Designing a nanobody against a gammaproteobacterial toxin

The target is a toxin from Gammaproteobacteria, or possibly one domain of it.

Target sequence: MQGKFTTSARAKQEIKDIYQNTVQKHGERQAQIYTDGLKSTLQLLADMPDMGRKCDEIRKGYQRHEYERHIIFYKKRNHDIFIVRILYDAMDAKRHL

Starting nanobody: QVQLVESGGGLVQAGGSLRLSCAASGYLDDGYFMGWFRQAPGKEREGVAAMIGSVGHTLYADSVKGRFTISRDKGKNTVYLQMDSLKPEDTATYYCAARRSDSSSSRFEHWGQGTQVTVSS

Structure prediction before any mutation:
């Protein structure tokens, strides 16, 4: 029941990019709201790791969850979840994973 | 300190509906994650639904998606689980749980005592 997550180097950069892009389009207030919700969602997935949809058709062992305009891809591990990518929902996940 | 009390469980026919309530005795501000879990005899406890208090984002287990809805009434300090199209496999003890989003423990810390839901075929 210990809810931990570890973020890949790619996913860390993707979170930073999401913040910066949102600032450019909608301002700092909206960027903070969006990324705070995203980080809270990552923690909630870590607390409840089976809540994401299995997506073996994209990559075996991966699960996904939609947060707003982005899709969180993660894997379950024995004591945490590993956040692999956070991709814009219009992207072709098979090409980018 | 937060205490959680579930209510609304009972016996219902397959296809029926129930609404569970989770009343909090302490203040639950927007800094809490709130969730519903269930445990059937002989099975591990599993997450059913959860919400992020600050933004209202919700998560559902695939087995209940489209049938169950988590919601919150801030004025009544109460979290709900609306359960529609109930199936015998939904039979379990249902628990409400909460944790602060900024807790260092990274686990749900506040739990109710549970309410029984039994779905007859």
């Amino acid at each position: 029941m210990q809810g931990k997550f570890t973020t890949s180097a790619r996913a860390k950069q993707e979170i930073k990019d999401i913040y910066q892009n949102t600032v450019q389009k909608h301002g700092e207030r909206q960027a903070q709201i969006y990324t705070d919700g995203l980080k809270s969602t990552l923690q909630l997935l870590a607390d409840m790791p089976d809540m994401g949809r299995k997506c073996d058709e994209i990559r075996k062992g991966y699960q996904r969850h939609e947060y707003e305009r982005h899709i969180i891809f993660y894997k379950k591990r024995n004591h945490d979840i590993f956040i692999v990518r956070i991709l814009y929902d219009a992207m072709d996940a098979k090409r980018h994973l | 300190q937060v205490q959680l009390v579930e209510s609304g469980g009972g016996l219902v026919q397959a296809g029926g509906s129930l609404r569970l309530s989770c009343a909090a005795s302490g203040y639950l501000d927007d800094g809490y994650f709130m969730g519903w879990f269930r445990q059937a005899p002989g099975k591990e406890r599993e997450g059913v639904a959860a919400m992020i208090g600050s933004v209202g984002h919700t998560l559902y287990a695939d087995s209940v998606k489209g049938r169950f809805t988590i919601s919150r009434d801030k004025g009544k300090n109460t979290v709900y689980l609306q359960m529609d199209s109930l199936k015998p496999e939904d039979t379990a003890t249902y628990y409400c749980a909460a944790r602060r989003s900024d807790s260092s423990s990274s686990r749900f810390e506040h739990w109710g005592q549970g309410t029984q839901v039994t779905v007859s075929s």

The site centres on a helical stretch of the toxin from Gly37 to Asp47. Around it lie loop residues Met48, Met51, Arg53 and Lys54, a strand carrying His65, Glu66 and Tyr67, and the N-terminus. Numbering is sequential along each chain and follows no antibody scheme.

All structures and changes in binding here are predictions, not measurements. Each variant is built on and compared with the baseline, the best design so far. Replacements are always in the nanobody.

Q: What happens with phenylalanine in place of Leu59, in CDR2?

A: Predicted binding is much weaker. Leucine nestles against the toxin's Leu44, Leu45, Met51 and His65, whereas the variant has no reliable placement. A rigid ring may fit this largely hydrophobic patch poorly.

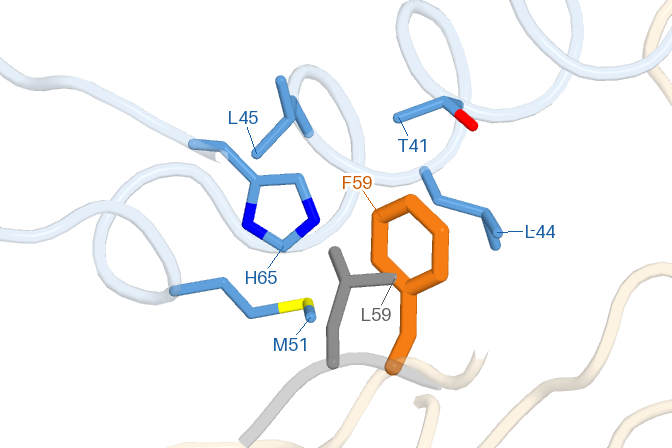
Phenylalanine in place of Leu59 near toxin Leu44, Leu45, Met51 and His65, with the old side chain gray, the new one orange and target residues blue. Here and below, any dashes link polar atoms that lie close in one sampled model; the description keeps to bonds found in a majority of the models.

Q: What about leucine in place of Ile52 in CDR2, with tyrosine in place of each of Leu59, Arg99 and Phe108, the latter two in CDR3?

A: The combination is predicted to be severely damaging. No dependable complex emerges, so blame cannot be divided. Tyrosine does lack the charge that pairs Arg99 with toxin Asp47, and the other replacements all alter side chains touching toxin Leu44.

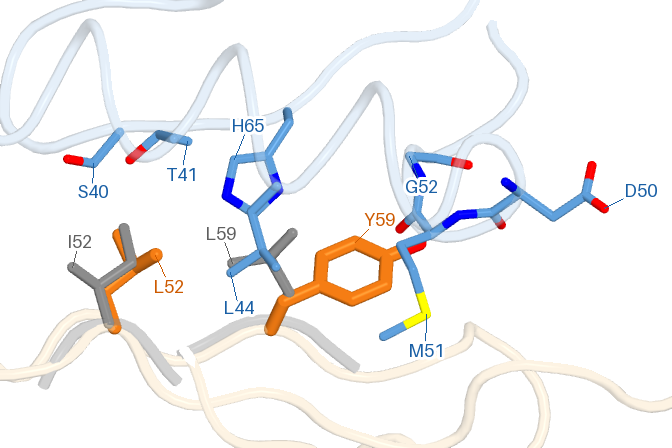
Tyrosine in place of Leu59 and leucine in place of Ile52, overlaid on the earlier pose near toxin Thr41, Leu44, Met51 and His65.

Q: How does isoleucine in place of Val55, in CDR2, fare?

A: It is predicted to be advantageous and joins the baseline. Valine only grazes toxin Gly37, while isoleucine settles against it. Glycine leaves the helix surface open, and the extra carbon probably helps cover it.

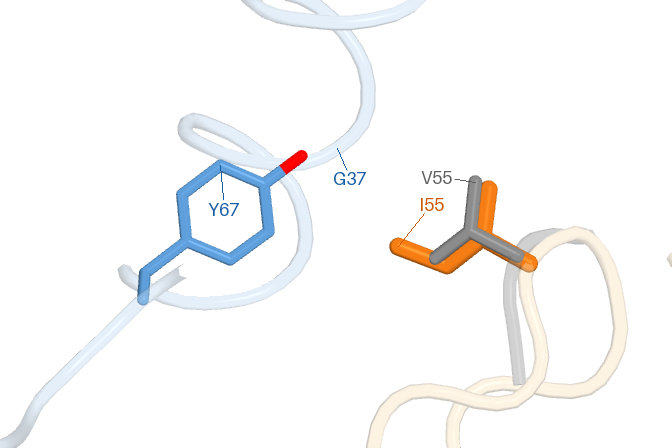
Isoleucine in place of Val55, beside toxin Gly37 and Tyr67.

Q: What follows from valine in place of Ile52, with proline in place of Ser104 in CDR3?

A: The variant is predicted to bind more tightly, and both replacements are kept. Valine retains toxin Ser40 and Leu44 but lets go of Thr41. Nearby, Ile55 reaches toxin Tyr67, and the nanobody's His57 gains a hydrogen bond to the backbone of toxin Glu66. Position 104 has no lasting contact either way, though proline might stiffen the loop. Neither replacement can be credited alone.

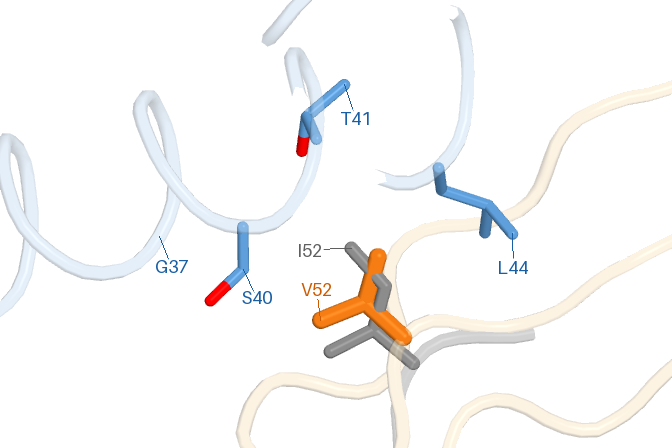
Valine in place of Ile52, near toxin Ser40, Thr41 and Leu44.

Q: And leucine in place of Thr58 in CDR2, with arginine in place of Ser105 in CDR3?

A: This pair comes out far behind in the prediction. Before and after, position 58 only brushes toxin His65 and position 105 makes no steady contact, so the contacts leave the loss unexplained.

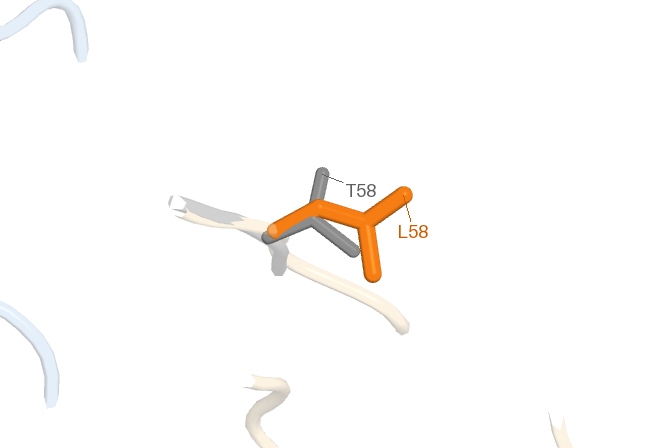
Leucine in place of Thr58, with no toxin residue close enough to draw.

Q: What comes of valine in place of both Phe33 (CDR1) and Ile55, alanine in place of Leu59, and leucine in place of Ser101 (CDR3)?

A: Predicted binding is far weaker, and the nanobody's position becomes uncertain. Phe33 ordinarily covers toxin Ser40, Gln43 and Leu44, while Ser101 only skims Gln43. Shrinking positions 33, 55 and 59 together plausibly removes too much hydrophobic surface.

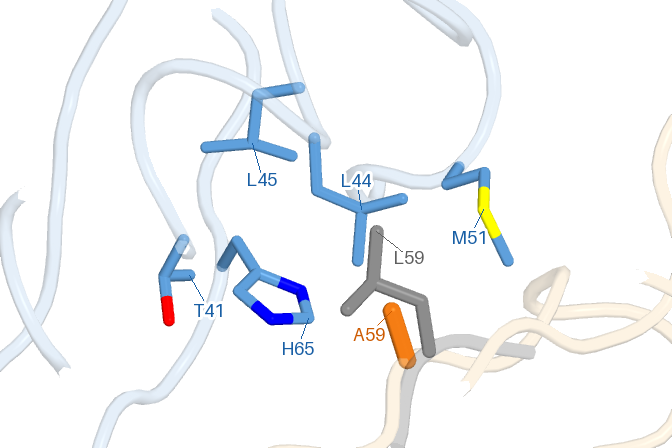
Alanine in place of Leu59, near toxin Leu44, Leu45, Met51 and His65.

Q: What does glutamine in place of His57, in CDR2, do?

A: It is predicted to be highly damaging, leaving no trustworthy pose. Histidine lies against toxin Thr41 and Tyr67 while hydrogen bonding to His65 and the Glu66 backbone. Glutamine can also form hydrogen bonds, but may lack the compact, flat shape needed to do both jobs.

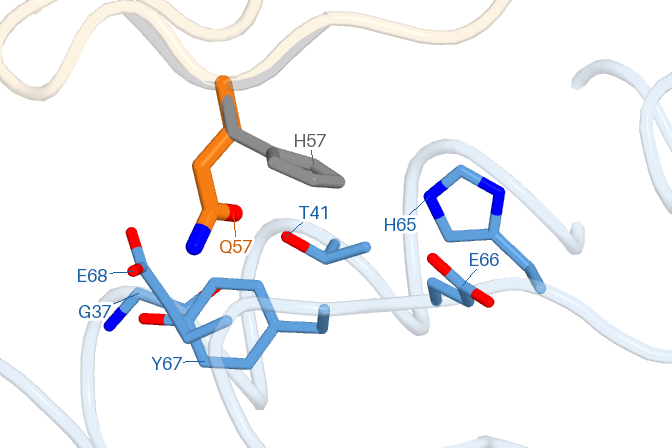
Glutamine in place of His57, overlaid on the earlier pose near toxin Thr41, His65, Glu66 and Tyr67.

Q: How about leucine in place of Val52, with threonine in place of Ser105?

A: The variant is predicted to bind much more weakly. Leucine keeps toxin Ser40 but loses Leu44, and Ile55 slips off Gly37. Position 105 still has no steady partner. Leucine branches farther from the backbone than valine and may unsettle CDR2, though its effect is not isolated.

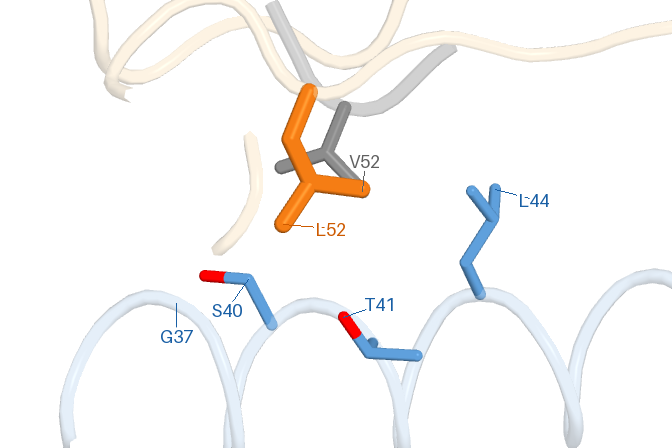
Leucine in place of Val52, near toxin Gly37, Ser40, Thr41 and Leu44.

Q: What of isoleucine in place of Val52, with lysine in place of Arg99?

A: The pair is predicted to be tolerated, with no clear gain, so the baseline stands. Isoleucine regains toxin Thr41, and lysine preserves the salt bridge to Asp47. Meanwhile, Ile55 loses toxin Tyr67 and Phe108 loses Leu44, so gains and losses may roughly cancel.

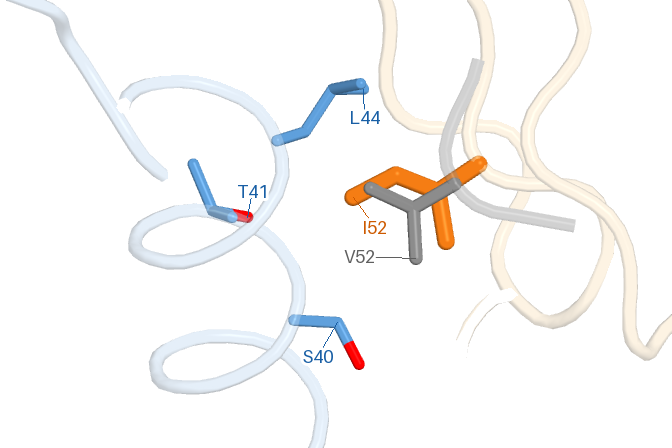
Isoleucine in place of Val52, near toxin Ser40, Thr41 and Leu44.

Q: What results from tyrosine in place of Phe33 and alanine in place of Ser101?

A: The variant falls far behind in the prediction, with no convincing docked structure. Phe33 has much more contact with the toxin helix than Ser101 does, making the added hydroxyl the likelier culprit, although the two changed together.

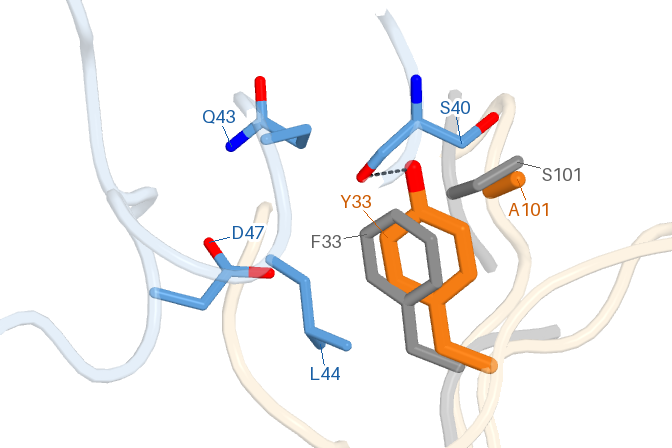
Tyrosine in place of Phe33 and alanine in place of Ser101, near toxin Ser40, Gln43, Leu44 and Asp47.

Q: How does tryptophan in place of His57 fare alongside leucine in place of Phe108?

A: Predicted binding is much weaker, and the pose is unreliable. Tryptophan may be too bulky to reproduce histidine's hydrogen bonds, while leucine removes the ring resting on toxin Leu44 and Met48. Either could be responsible.

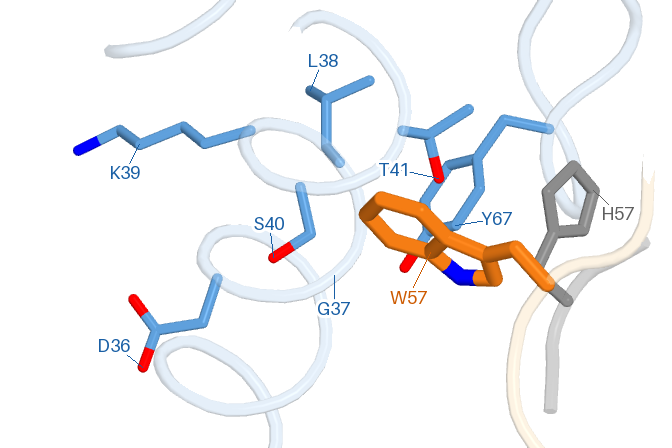
Tryptophan in place of His57, overlaid on the earlier pose near toxin Gly37, Ser40, Thr41 and Tyr67.

Q: What happens with phenylalanine in place of the nanobody's Met51, in CDR2?

A: This is predicted to be strongly damaging. Both side chains merely graze toxin Leu44. His57 gains packing against toxin His65 and Arg99 loses packing against Asp47, shifts that hardly explain so large a drop. The ring might disturb the nanobody's own structure.

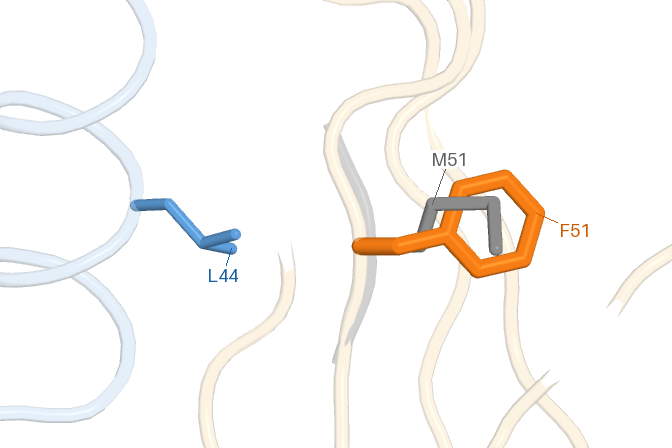
Phenylalanine in place of the nanobody's Met51, near toxin Leu44.

Q: What does lysine in place of Arg99 do alone?

A: Predicted binding is about the same, and the baseline is unchanged. Lysine keeps both the packing and the salt bridge with toxin Asp47, although Phe108 loses Leu44. Either positive side chain appears to serve, which also suggests that the earlier return to Ile52 made little difference.

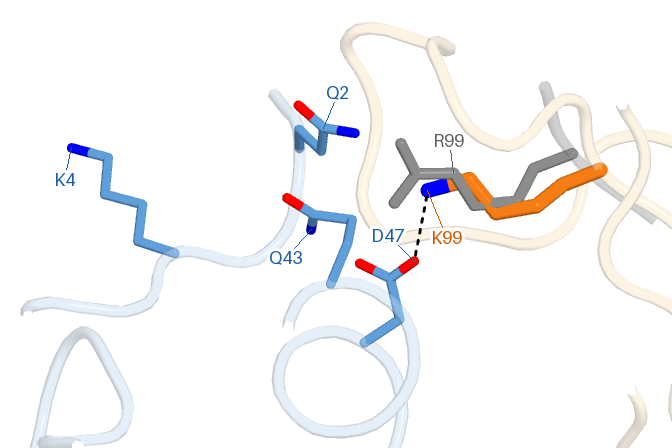
Lysine in place of Arg99, near toxin Gln43 and Asp47.

Q: And threonine in place of Leu59?

A: The variant is predicted to bind far more weakly. Threonine gains a hydrogen bond to toxin His65 but no longer reaches Leu45. His57 loses its hydrogen bonds to His65 and the Glu66 backbone, and Ile55 leaves Tyr67. The new polar contact seems a poor trade for leucine's fit.

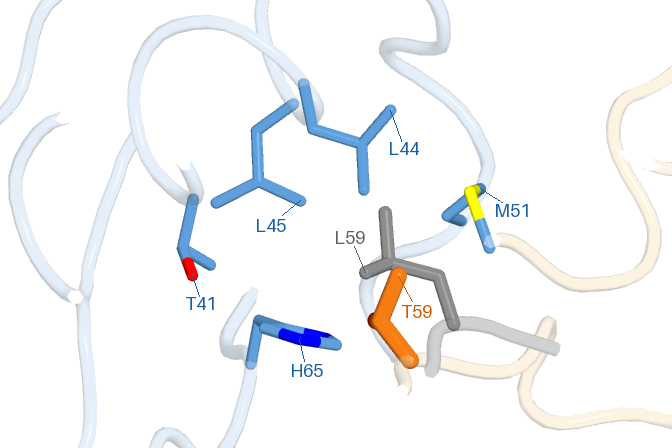
Threonine in place of Leu59, near toxin Leu44, Leu45, Met51 and His65.

Q: What about leucine in place of both Phe33 and Phe108, serine in place of Ala50 (CDR2), and alanine in place of Ser106 (CDR3)?

A: This set comes out behind in the prediction. Leu33 misses toxin Ser40, and Leu108 has no steady contact. Ser50 keeps alanine's contacts with toxin Leu44 and Met48, while position 106 stays marginal. The nanobody's Glu109 gains a hydrogen bond to toxin Gln2, and Arg99 shifts its packing from Asp47 to Gln43, but His57 loses its bond to Glu66 and framework Asp62 leaves toxin Arg53. The new contacts apparently cannot offset these losses.

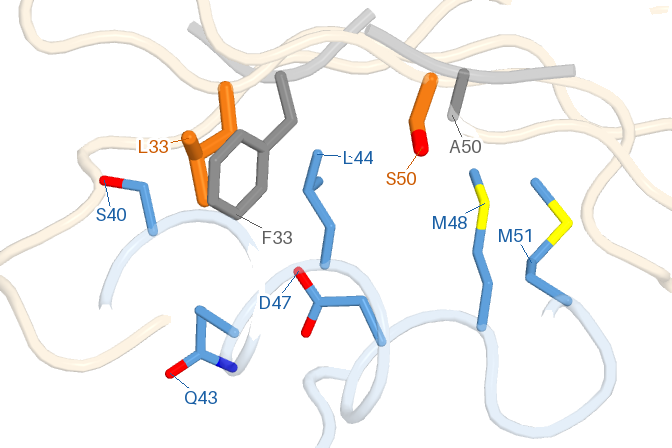
Leucine in place of Phe33 and serine in place of Ala50, near toxin Ser40, Gln43, Leu44 and Met48.

Q: What follows from leucine in place of Gly53 (CDR2), lysine in place of Arg99, alanine in place of Ser101, and glycine in place of Ser106?

A: Predicted binding is stronger, and all four enter the baseline. Lys99 maintains the salt bridge to toxin Asp47, position 53 still has no steady contact, and position 101 still skims Gln43. Ser106 brushed toxin Lys4 and Asp47, whereas glycine brushes Met1, Gln2, Gly3 and Asp47. These light contacts do not explain the gain. Lysine alone was neutral, so the others may contribute, perhaps through loop shape.

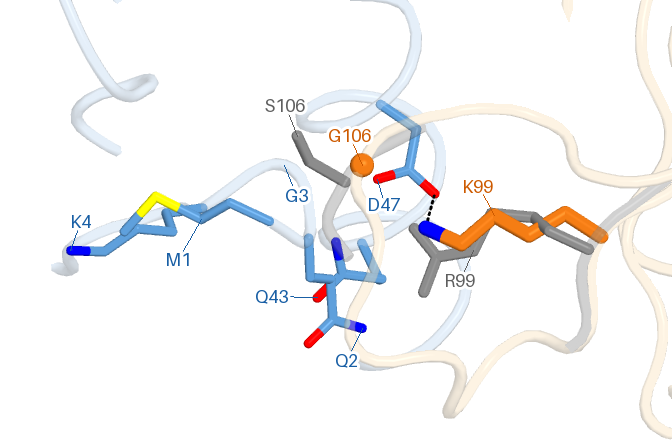
Glycine in place of Ser106 and lysine in place of Arg99, near the toxin's N-terminus, Gln43 and Asp47.

Q: How does leucine in place of Ile55 fare?

A: It is predicted to bind more weakly. Leucine holds toxin Gly37 but loses Tyr67, and Val52 loses Ser40. The two side chains are the same size, so isoleucine's branching probably helps it span helix and strand.

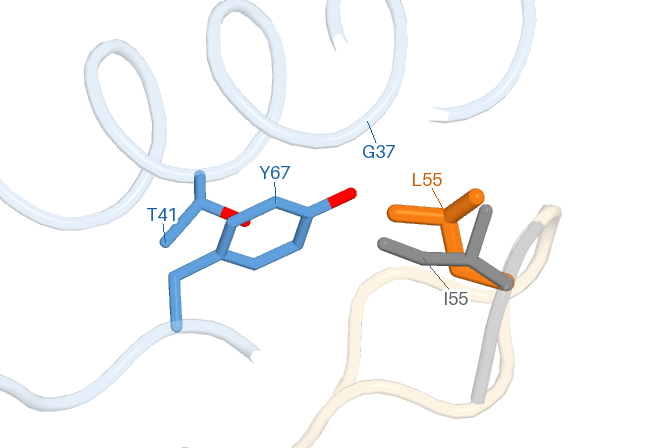
Leucine in place of Ile55, near toxin Gly37, Thr41 and Tyr67.

Q: What comes of proline in place of Leu59, with phenylalanine in place of Ser105?

A: Together they are predicted to be very damaging. Proline touches toxin Leu44 and His65 but misses Leu45 and Met51, and Val52 loses Ser40. Position 105 remains without a steady partner. An underfilled patch is a plausible cause, though proline could also distort the backbone.

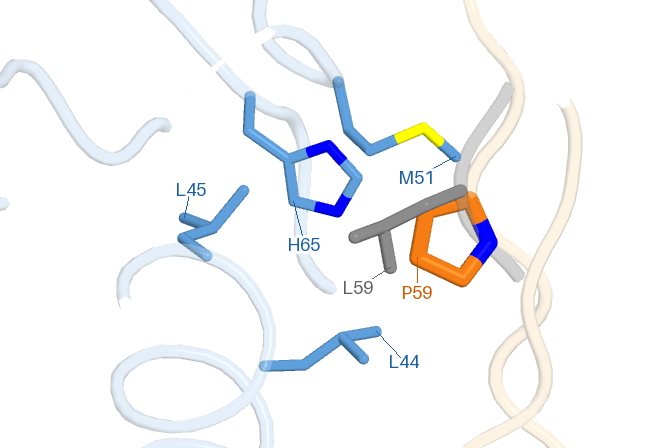
Proline in place of Leu59, near toxin Leu44, Leu45, Met51 and His65.

Q: What about isoleucine in place of Ala50, leucine in place of Val52, alanine in place of Ser105, and asparagine in place of Gly106?

A: The variant comes out far behind in the prediction. Ile50 still meets toxin Leu44 and Met48, Leu52 adds Thr41, and Asn106 rests against Gln2, which Ala105 grazes. However, Phe33 loses toxin Ser40 and Gln43. Extra bulk at positions 50 and 52 may nudge the helix away from that ring.

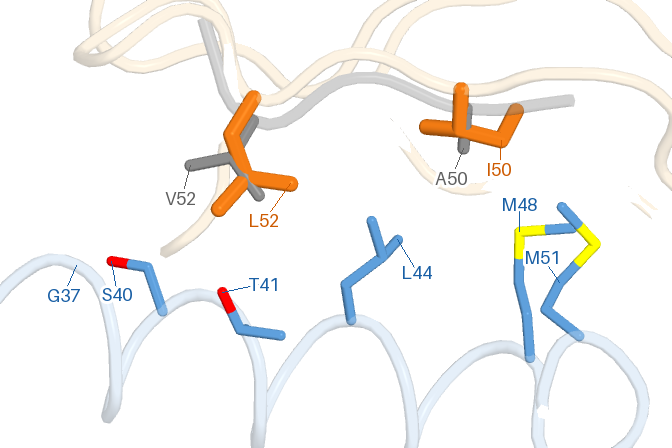
Leucine in place of Val52 and isoleucine in place of Ala50, near toxin Ser40, Thr41, Leu44 and Met48.

The best design overall carries the replacements Val52, Leu53, Ile55, Lys99, Ala101, Pro104 and Gly106. It is predicted to bind much more tightly than the starting nanobody, with a confidently modelled interface.

Final sequence: QVQLVESGGGLVQAGGSLRLSCAASGYLDDGYFMGWFRQAPGKEREGVAAMVLSIGHTLYADSVKGRFTISRDKGKNTVYLQMDSLKPEDTATYYCAAKRADSPSGRFEHWGQGTQVTVSS

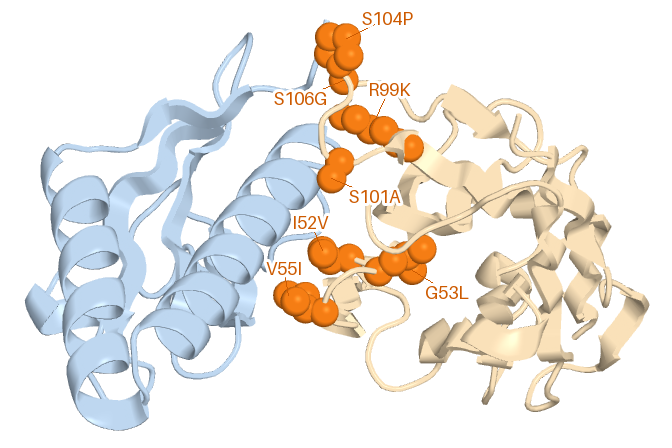
The whole final complex, with the toxin pale blue, the nanobody pale orange and side chains differing from the start as orange spheres.

For this toxin, the predictions favor a closely fitted hydrophobic cover over Leu44 and Met48, supplied by the nanobody's Phe33, Phe37, Ala50, Val52, Leu59 and Phe108. Leucine suits position 59 better than the larger, smaller or polar alternatives tried. Position 55 favors isoleucine, bridging toxin Gly37 and Tyr67, and position 52 accepts valine or isoleucine. The favored polar anchors are His57, hydrogen bonding to the toxin strand, and lysine or arginine at 99, facing Asp47.

The predictions argue against replacing His57 or Leu59, or putting a ring at position 51. Variants with leucine at 52, or changes to Phe33, Ala50, Ser105 or Phe108, also fare poorly, though always alongside other replacements. New contacts are best judged by whether they leave the existing fit intact.